User: The target is a repressor protein with this sequence: MTILDRIRSLANDRKVTLAELERNLNFSNGSLRKWETSTPSGDKIEKIADYFNVSVDYLLGRTKNPYTSNDDLMNTQELETLIMFRKETEDMSDDEKERFNKALFSMMKNARALAKDDSFWK

The starting design, a 92-residue minibinder, is: SKKKLFVIKKYAEEAASLLRELYPGDDLEVKLKIEIGPDGVKVKVSVKIGDNVHRLNIDLSKDIDEEEFLSELFRIIAFYFLVALDIRRRRQ

Folding the sequences together gives this model.
């Protein structure tokens, strides 16, 4: 599964065409199709990840979880939390799932940043 | 270290604030108790919503490594997420 395949899936879920995505991110028309066979720049990957509120590692296929980085090994509690979230939100509307996803991702991202702060471990 | 305690305290306070944004009603009660001892710190969180009480107990050793510290932060996150779902279900 390529990075473009993952972008197509995310775009389809959000009802956004690739052309709309290119315009919204100020990318050249048709430029996303080049990513099927070539590696995009890091800044462009980051813009896509930010637009869909997913991790760069998910876009690169380094993890199957859109909200975790494969560079930080997924710990058992993190995995259990994500599994619990999926089960507990099955009956929610797409809008409400997205709201909870953003809150959960933000809290987990902040926790990782705090845990990696060198001043904690000196 | 005081920095680990500060992070846990800040995280618990921010999560409580998030719960209040999700549930502005008067029947949400949040108790946060921090006990500092010679070998570490204990954090007890109790959230009452109507007749239902959610409790979280964290025992943070001063020798805790980065991975265990992160796991405790994720336990706080999971706890507040479960409470948020209880809030949502009561509003239905």

Where do they meet?

Expert: Two binder helices lie against a largely helical, hydrophobic stretch of the target. The first reaches target Met107, Leu114 and Phe120. The second runs from target Trp121 past Met108 to Phe100, ending in salt bridges to Glu88 and Glu96. Every structure and binding effect here is computed, not measured.

User: What does Lys4Gly do in the binder's first helix?

Expert: Predicted binding is about unchanged. Lys4 rests on target Trp121, whereas glycine only grazes target Phe120, and binder Glu67 also loses hold of target Asn75. These contacts seem to matter little together. The starting design remains the baseline, the best so far, on which each mutant is built.

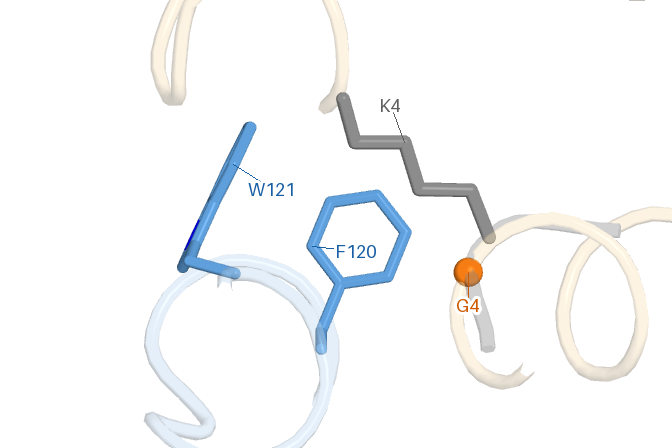
Lys4Gly near target Phe120 and Trp121, with the old side chain gray, the new one orange and target residues blue. Only one of the repeated predictions is pictured each time, with dashes for its possible hydrogen bonds; the description keeps to bonds found in a majority of the models.

User: And Phe69Tyr, in the second helix?

Expert: It scores below the baseline. Phe69 sits against target Phe120 and Trp121, while the mutant cannot be placed reliably. Tyrosine's hydroxyl may be costly to bury among those rings.

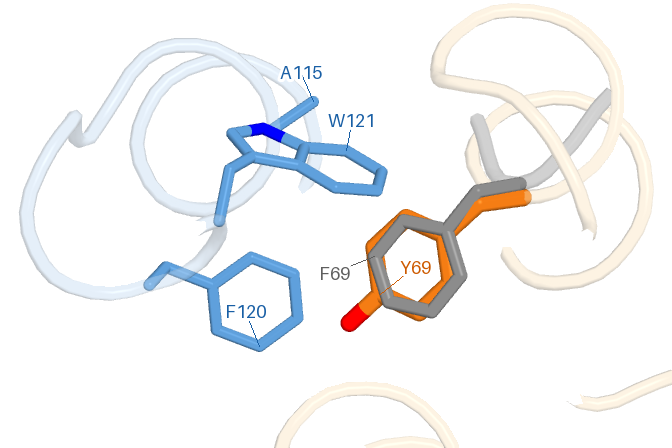
Phe69Tyr with target Ala115, Phe120 and Trp121.

User: How about Leu70Phe+Arg75Met+Phe81Tyr?

Expert: Computed binding goes down. In the baseline, Leu70 touches target Ala111, Arg112 and Ala115, Arg75 touches target Gln77, and Phe81 meets target Met84, Phe85 and Phe100. The mutant's position is uncertain. Added bulk or a buried hydroxyl could be responsible, but no single substitution can be blamed.

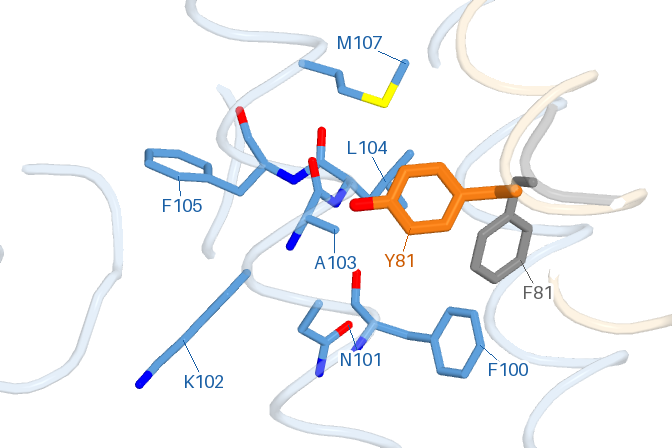
Phe81Tyr, overlaid on the baseline pose, near target Phe100, Leu104 and Met107.

User: What about Leu70Met alone?

Expert: Predicted binding is weaker, with no dependable pose. Methionine is hydrophobic too, but longer and more flexible, so leucine's compact branch may better suit the surface around target Ala111 and Ala115.

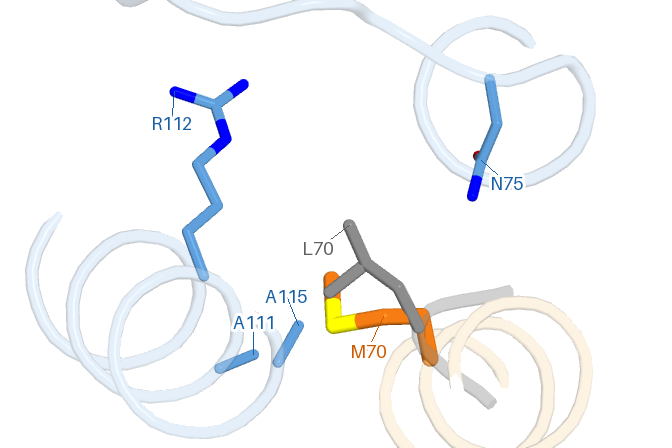
Leu70Met with target Ala111, Arg112 and Ala115.

User: How does Ile77Trp+Arg88Asn+Arg89Lys fare?

Expert: This mutant scores below the baseline, and its docking is unresolved. Binder Ile77 lies against target Met107 and Met108, where tryptophan might be too large. Binder Arg88 and Arg89 pair with target Glu96 and Glu88, respectively. Asparagine gives up one charge and lysine keeps the other, but the effects cannot be separated.

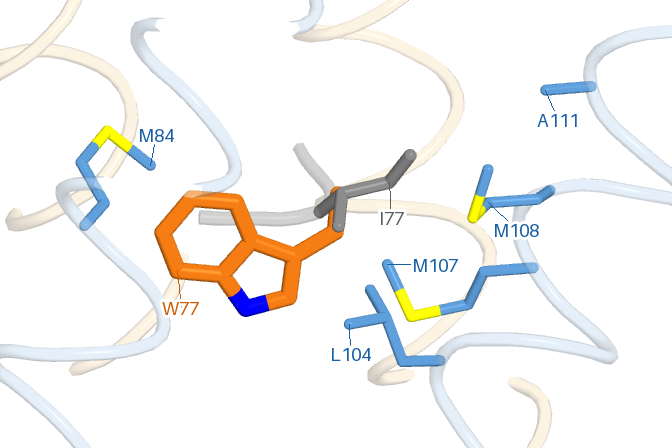
Ile77Trp with target Leu104, Met107 and Met108.

User: And Ile77Val?

Expert: Computed binding goes down. Valine is one carbon smaller and, among these neighbors, may fill the space by target Met107 and Met108 less well. No trustworthy pose is available to check that.

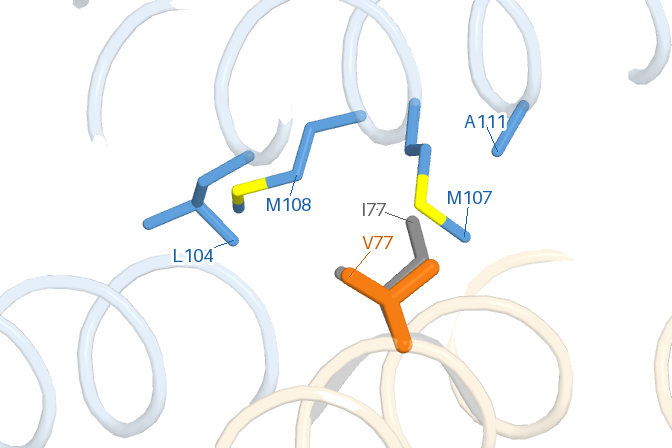
Ile77Val with target Leu104, Met107, Met108 and Ala111.

User: What happens with Glu67Leu?

Expert: Predicted binding is weaker, and the placement is uncertain. Glu67 hydrogen-bonds to target Asn75, which a leucine side chain cannot do. That bond also vanishes harmlessly with Lys4Gly, though, so its loss is an incomplete explanation.

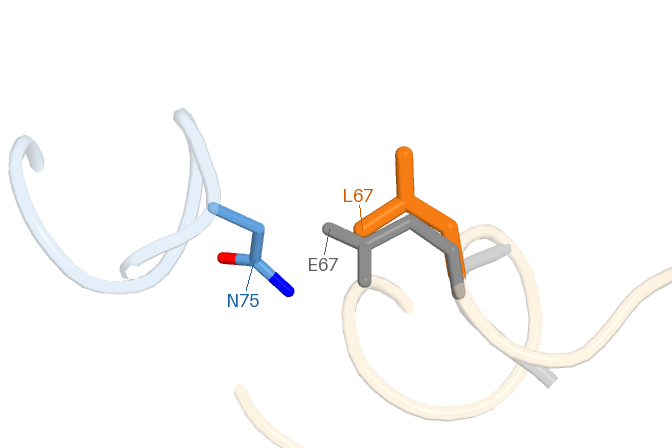
Glu67Leu, overlaid on the baseline pose, beside target Asn75.

User: What about Phe74Leu+Phe81Met+Arg88Trp?

Expert: It scores above the baseline and replaces it. Leu74 keeps phenylalanine's contacts with target Gln77, Glu78 and Met108, but not Asn75. Met81 leaves target Met84, retains Phe85 and Phe100, and reaches Leu104 and Met107. Trp88 stays on target Met92 and trades the salt bridge with Glu96 for packing and a hydrogen bond.

Elsewhere, binder Ser71 gains a hydrogen bond to target Gln77, while binder Tyr11 and Glu67 lose theirs to target Ala111 and Asn75. Flexible methionine may follow the hydrophobic surface better than a rigid ring, but the credit belongs to the set.

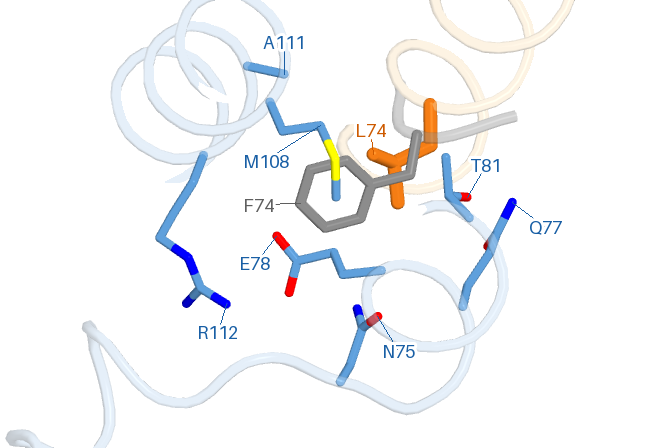
Phe74Leu with target Asn75, Gln77, Glu78 and Met108.

User: What does Ile77Val do on this baseline?

Expert: Predicted binding is much stronger, and the mutant becomes the baseline. Valine touches target Met107 and Met108 just as isoleucine does, and binder Ser71 adds a backbone hydrogen bond to target Gln77. That hardly explains so large a gain. The same substitution scores lower in the starting design, so context matters: with positions 74 and 81 changed one turn to either side, a smaller residue may let the helix settle closer.

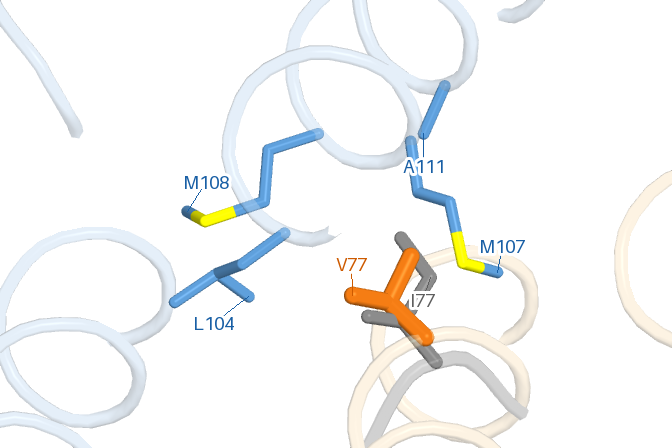
Ile77Val amid target Leu104, Met107, Met108 and Ala111.

User: And Ala84Gly?

Expert: Computed binding goes down sharply, leaving no reliable pose. Ala84 only brushes target Phe100, so lost contact seems too small a cause. Glycine's flexibility may destabilize this part of the binder's helix.

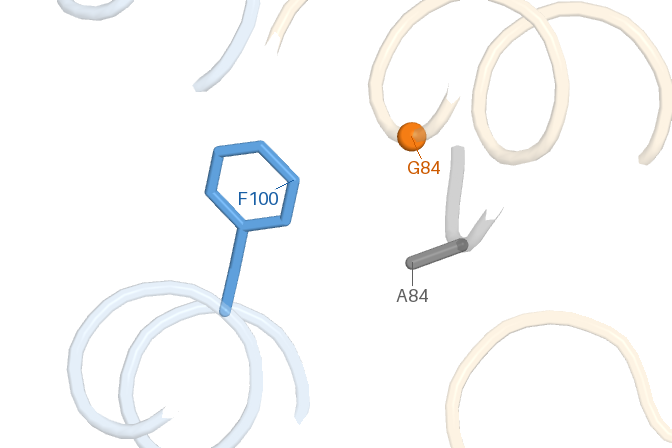
Ala84Gly beside target Phe100.

User: How does Glu14Leu do?

Expert: It scores far below the baseline. Neither residue at this first-helix position touches the target consistently, so contacts do not explain the drop. An effect on the binder's own fold is possible.

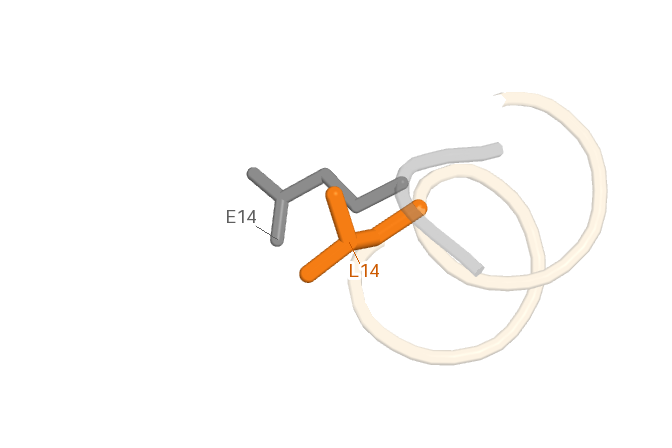
Glu14Leu, with the baseline binder overlaid on the mutant's pose and no target residue close enough to show.

User: What about Met81Ser?

Expert: Predicted binding is much weaker, with no clear docking. Met81 nestles among target Phe85, Phe100, Ala103 and Leu104. Small, polar serine would probably leave that hydrophobic patch unfilled.

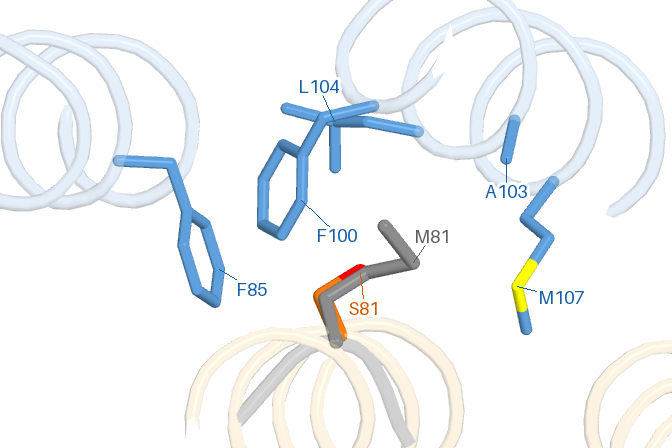
Met81Ser, overlaid on the baseline pose, with target Phe85, Phe100, Ala103 and Leu104.

User: And Glu66Val?

Expert: Computed binding goes down steeply, and the pose becomes uncertain. Glu66 lies along target Ala115, Lys116 and Trp121 near the start of the binder's second helix. Valine is shorter, uncharged and less comfortable in helices, any of which could contribute.

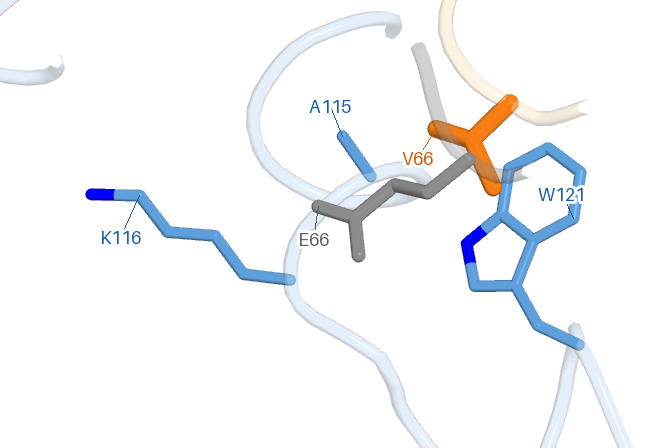
Glu66Val with target Ala115, Lys116 and Trp121.

User: What does Val7Leu do?

Expert: Predicted binding is stronger, making this the new baseline. Leucine keeps valine's partners, target Leu114 and Phe120. Binder Ile8, Leu18 and Ile64 gain contacts with target Phe120, Ser106 and Trp121, respectively, while binder Lys3, Lys4 and Tyr11 lose some packing. The longer side chain, which also suits helices better, may reseat the first helix.

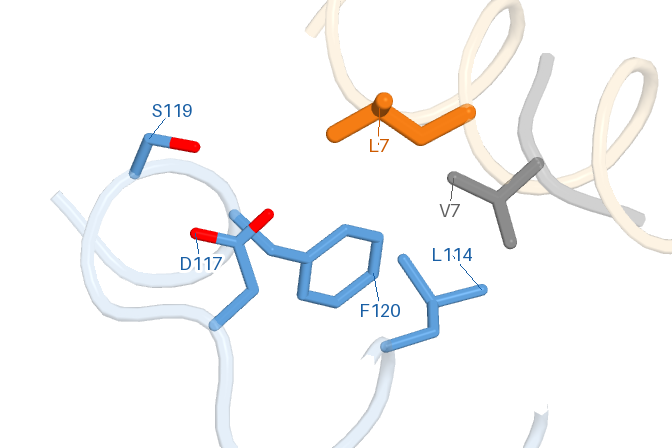
Val7Leu with target Leu114 and Phe120.

User: How does Phe69Tyr fare in this setting?

Expert: It scores far below the baseline, again without a credible pose. Phe69 is now surrounded by target Leu114, Ala115, Phe120 and Trp121. Both results fit a nonpolar pocket that accommodates a hydroxyl poorly.

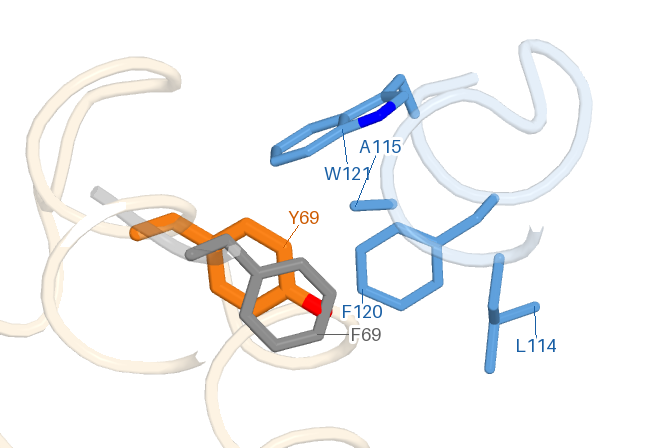
Phe69Tyr amid target Leu114, Ala115, Phe120 and Trp121.

User: And Tyr11Asn?

Expert: Predicted binding is far weaker, and the mutant's placement is unresolved. Tyr11 hydrogen-bonds to the backbone of target Met107 and lies on Asn110, Ala111 and Leu114. Asparagine can form hydrogen bonds but probably lacks both the reach and the broad ring surface needed here.

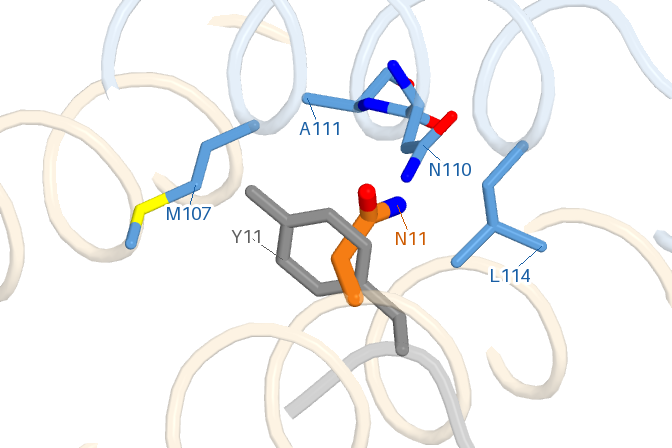
Tyr11Asn, overlaid on the baseline pose, with target Met107, Asn110, Ala111 and Leu114.

User: Which design comes out best overall?

Expert: The one carrying Val7Leu+Phe74Leu+Ile77Val+Phe81Met+Arg88Trp. It scores far above the start, and its interface is predicted with confidence. Its sequence is: SKKKLFLIKKYAEEAASLLRELYPGDDLEVKLKIEIGPDGVKVKVSVKIGDNVHRLNIDLSKDIDEEEFLSELLRIVAFYMLVALDIWRRRQ

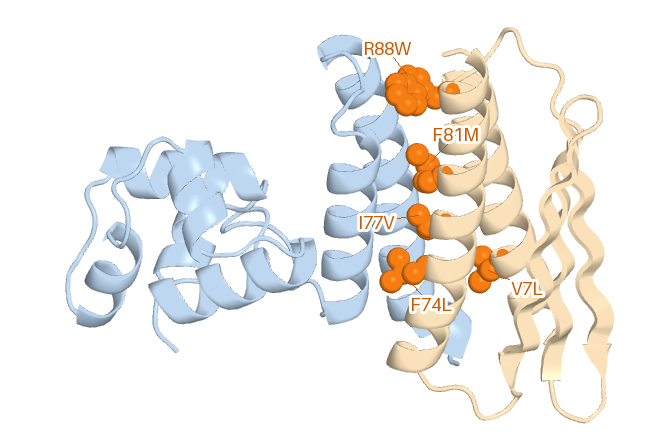
The final complex, with the target pale blue, the binder pale orange and side chains that differ from the start as orange spheres.

User: So what does this target want from a binder?

Expert: The predictions favor a continuous, closely fitted hydrophobic face. At one end, binder Leu7 and Phe69 cover target Leu114 and Phe120, with binder Glu66 along target Lys116 and Trp121. In the middle, they favor leucine at binder position 70 and tyrosine at 11, whose hydroxyl reaches the backbone of target Met107.

Further along, binder Met81 supplies a long nonpolar side chain for target Phe85, Phe100 and Leu104. It is supported as a set with binder Leu74 on target Met108 and binder Trp88 on target Met92 and Glu96. Small Val77 is favored over isoleucine only with that set present. Binder Arg89 keeps its salt bridge to target Glu88, though it is never varied alone.

In the binder, the predictions argue against a hydroxyl at 69, methionine at 70, short polar residues at 11 or 81, glycine at 84, and the hydrophobic replacements tried for Glu14, Glu66 and Glu67.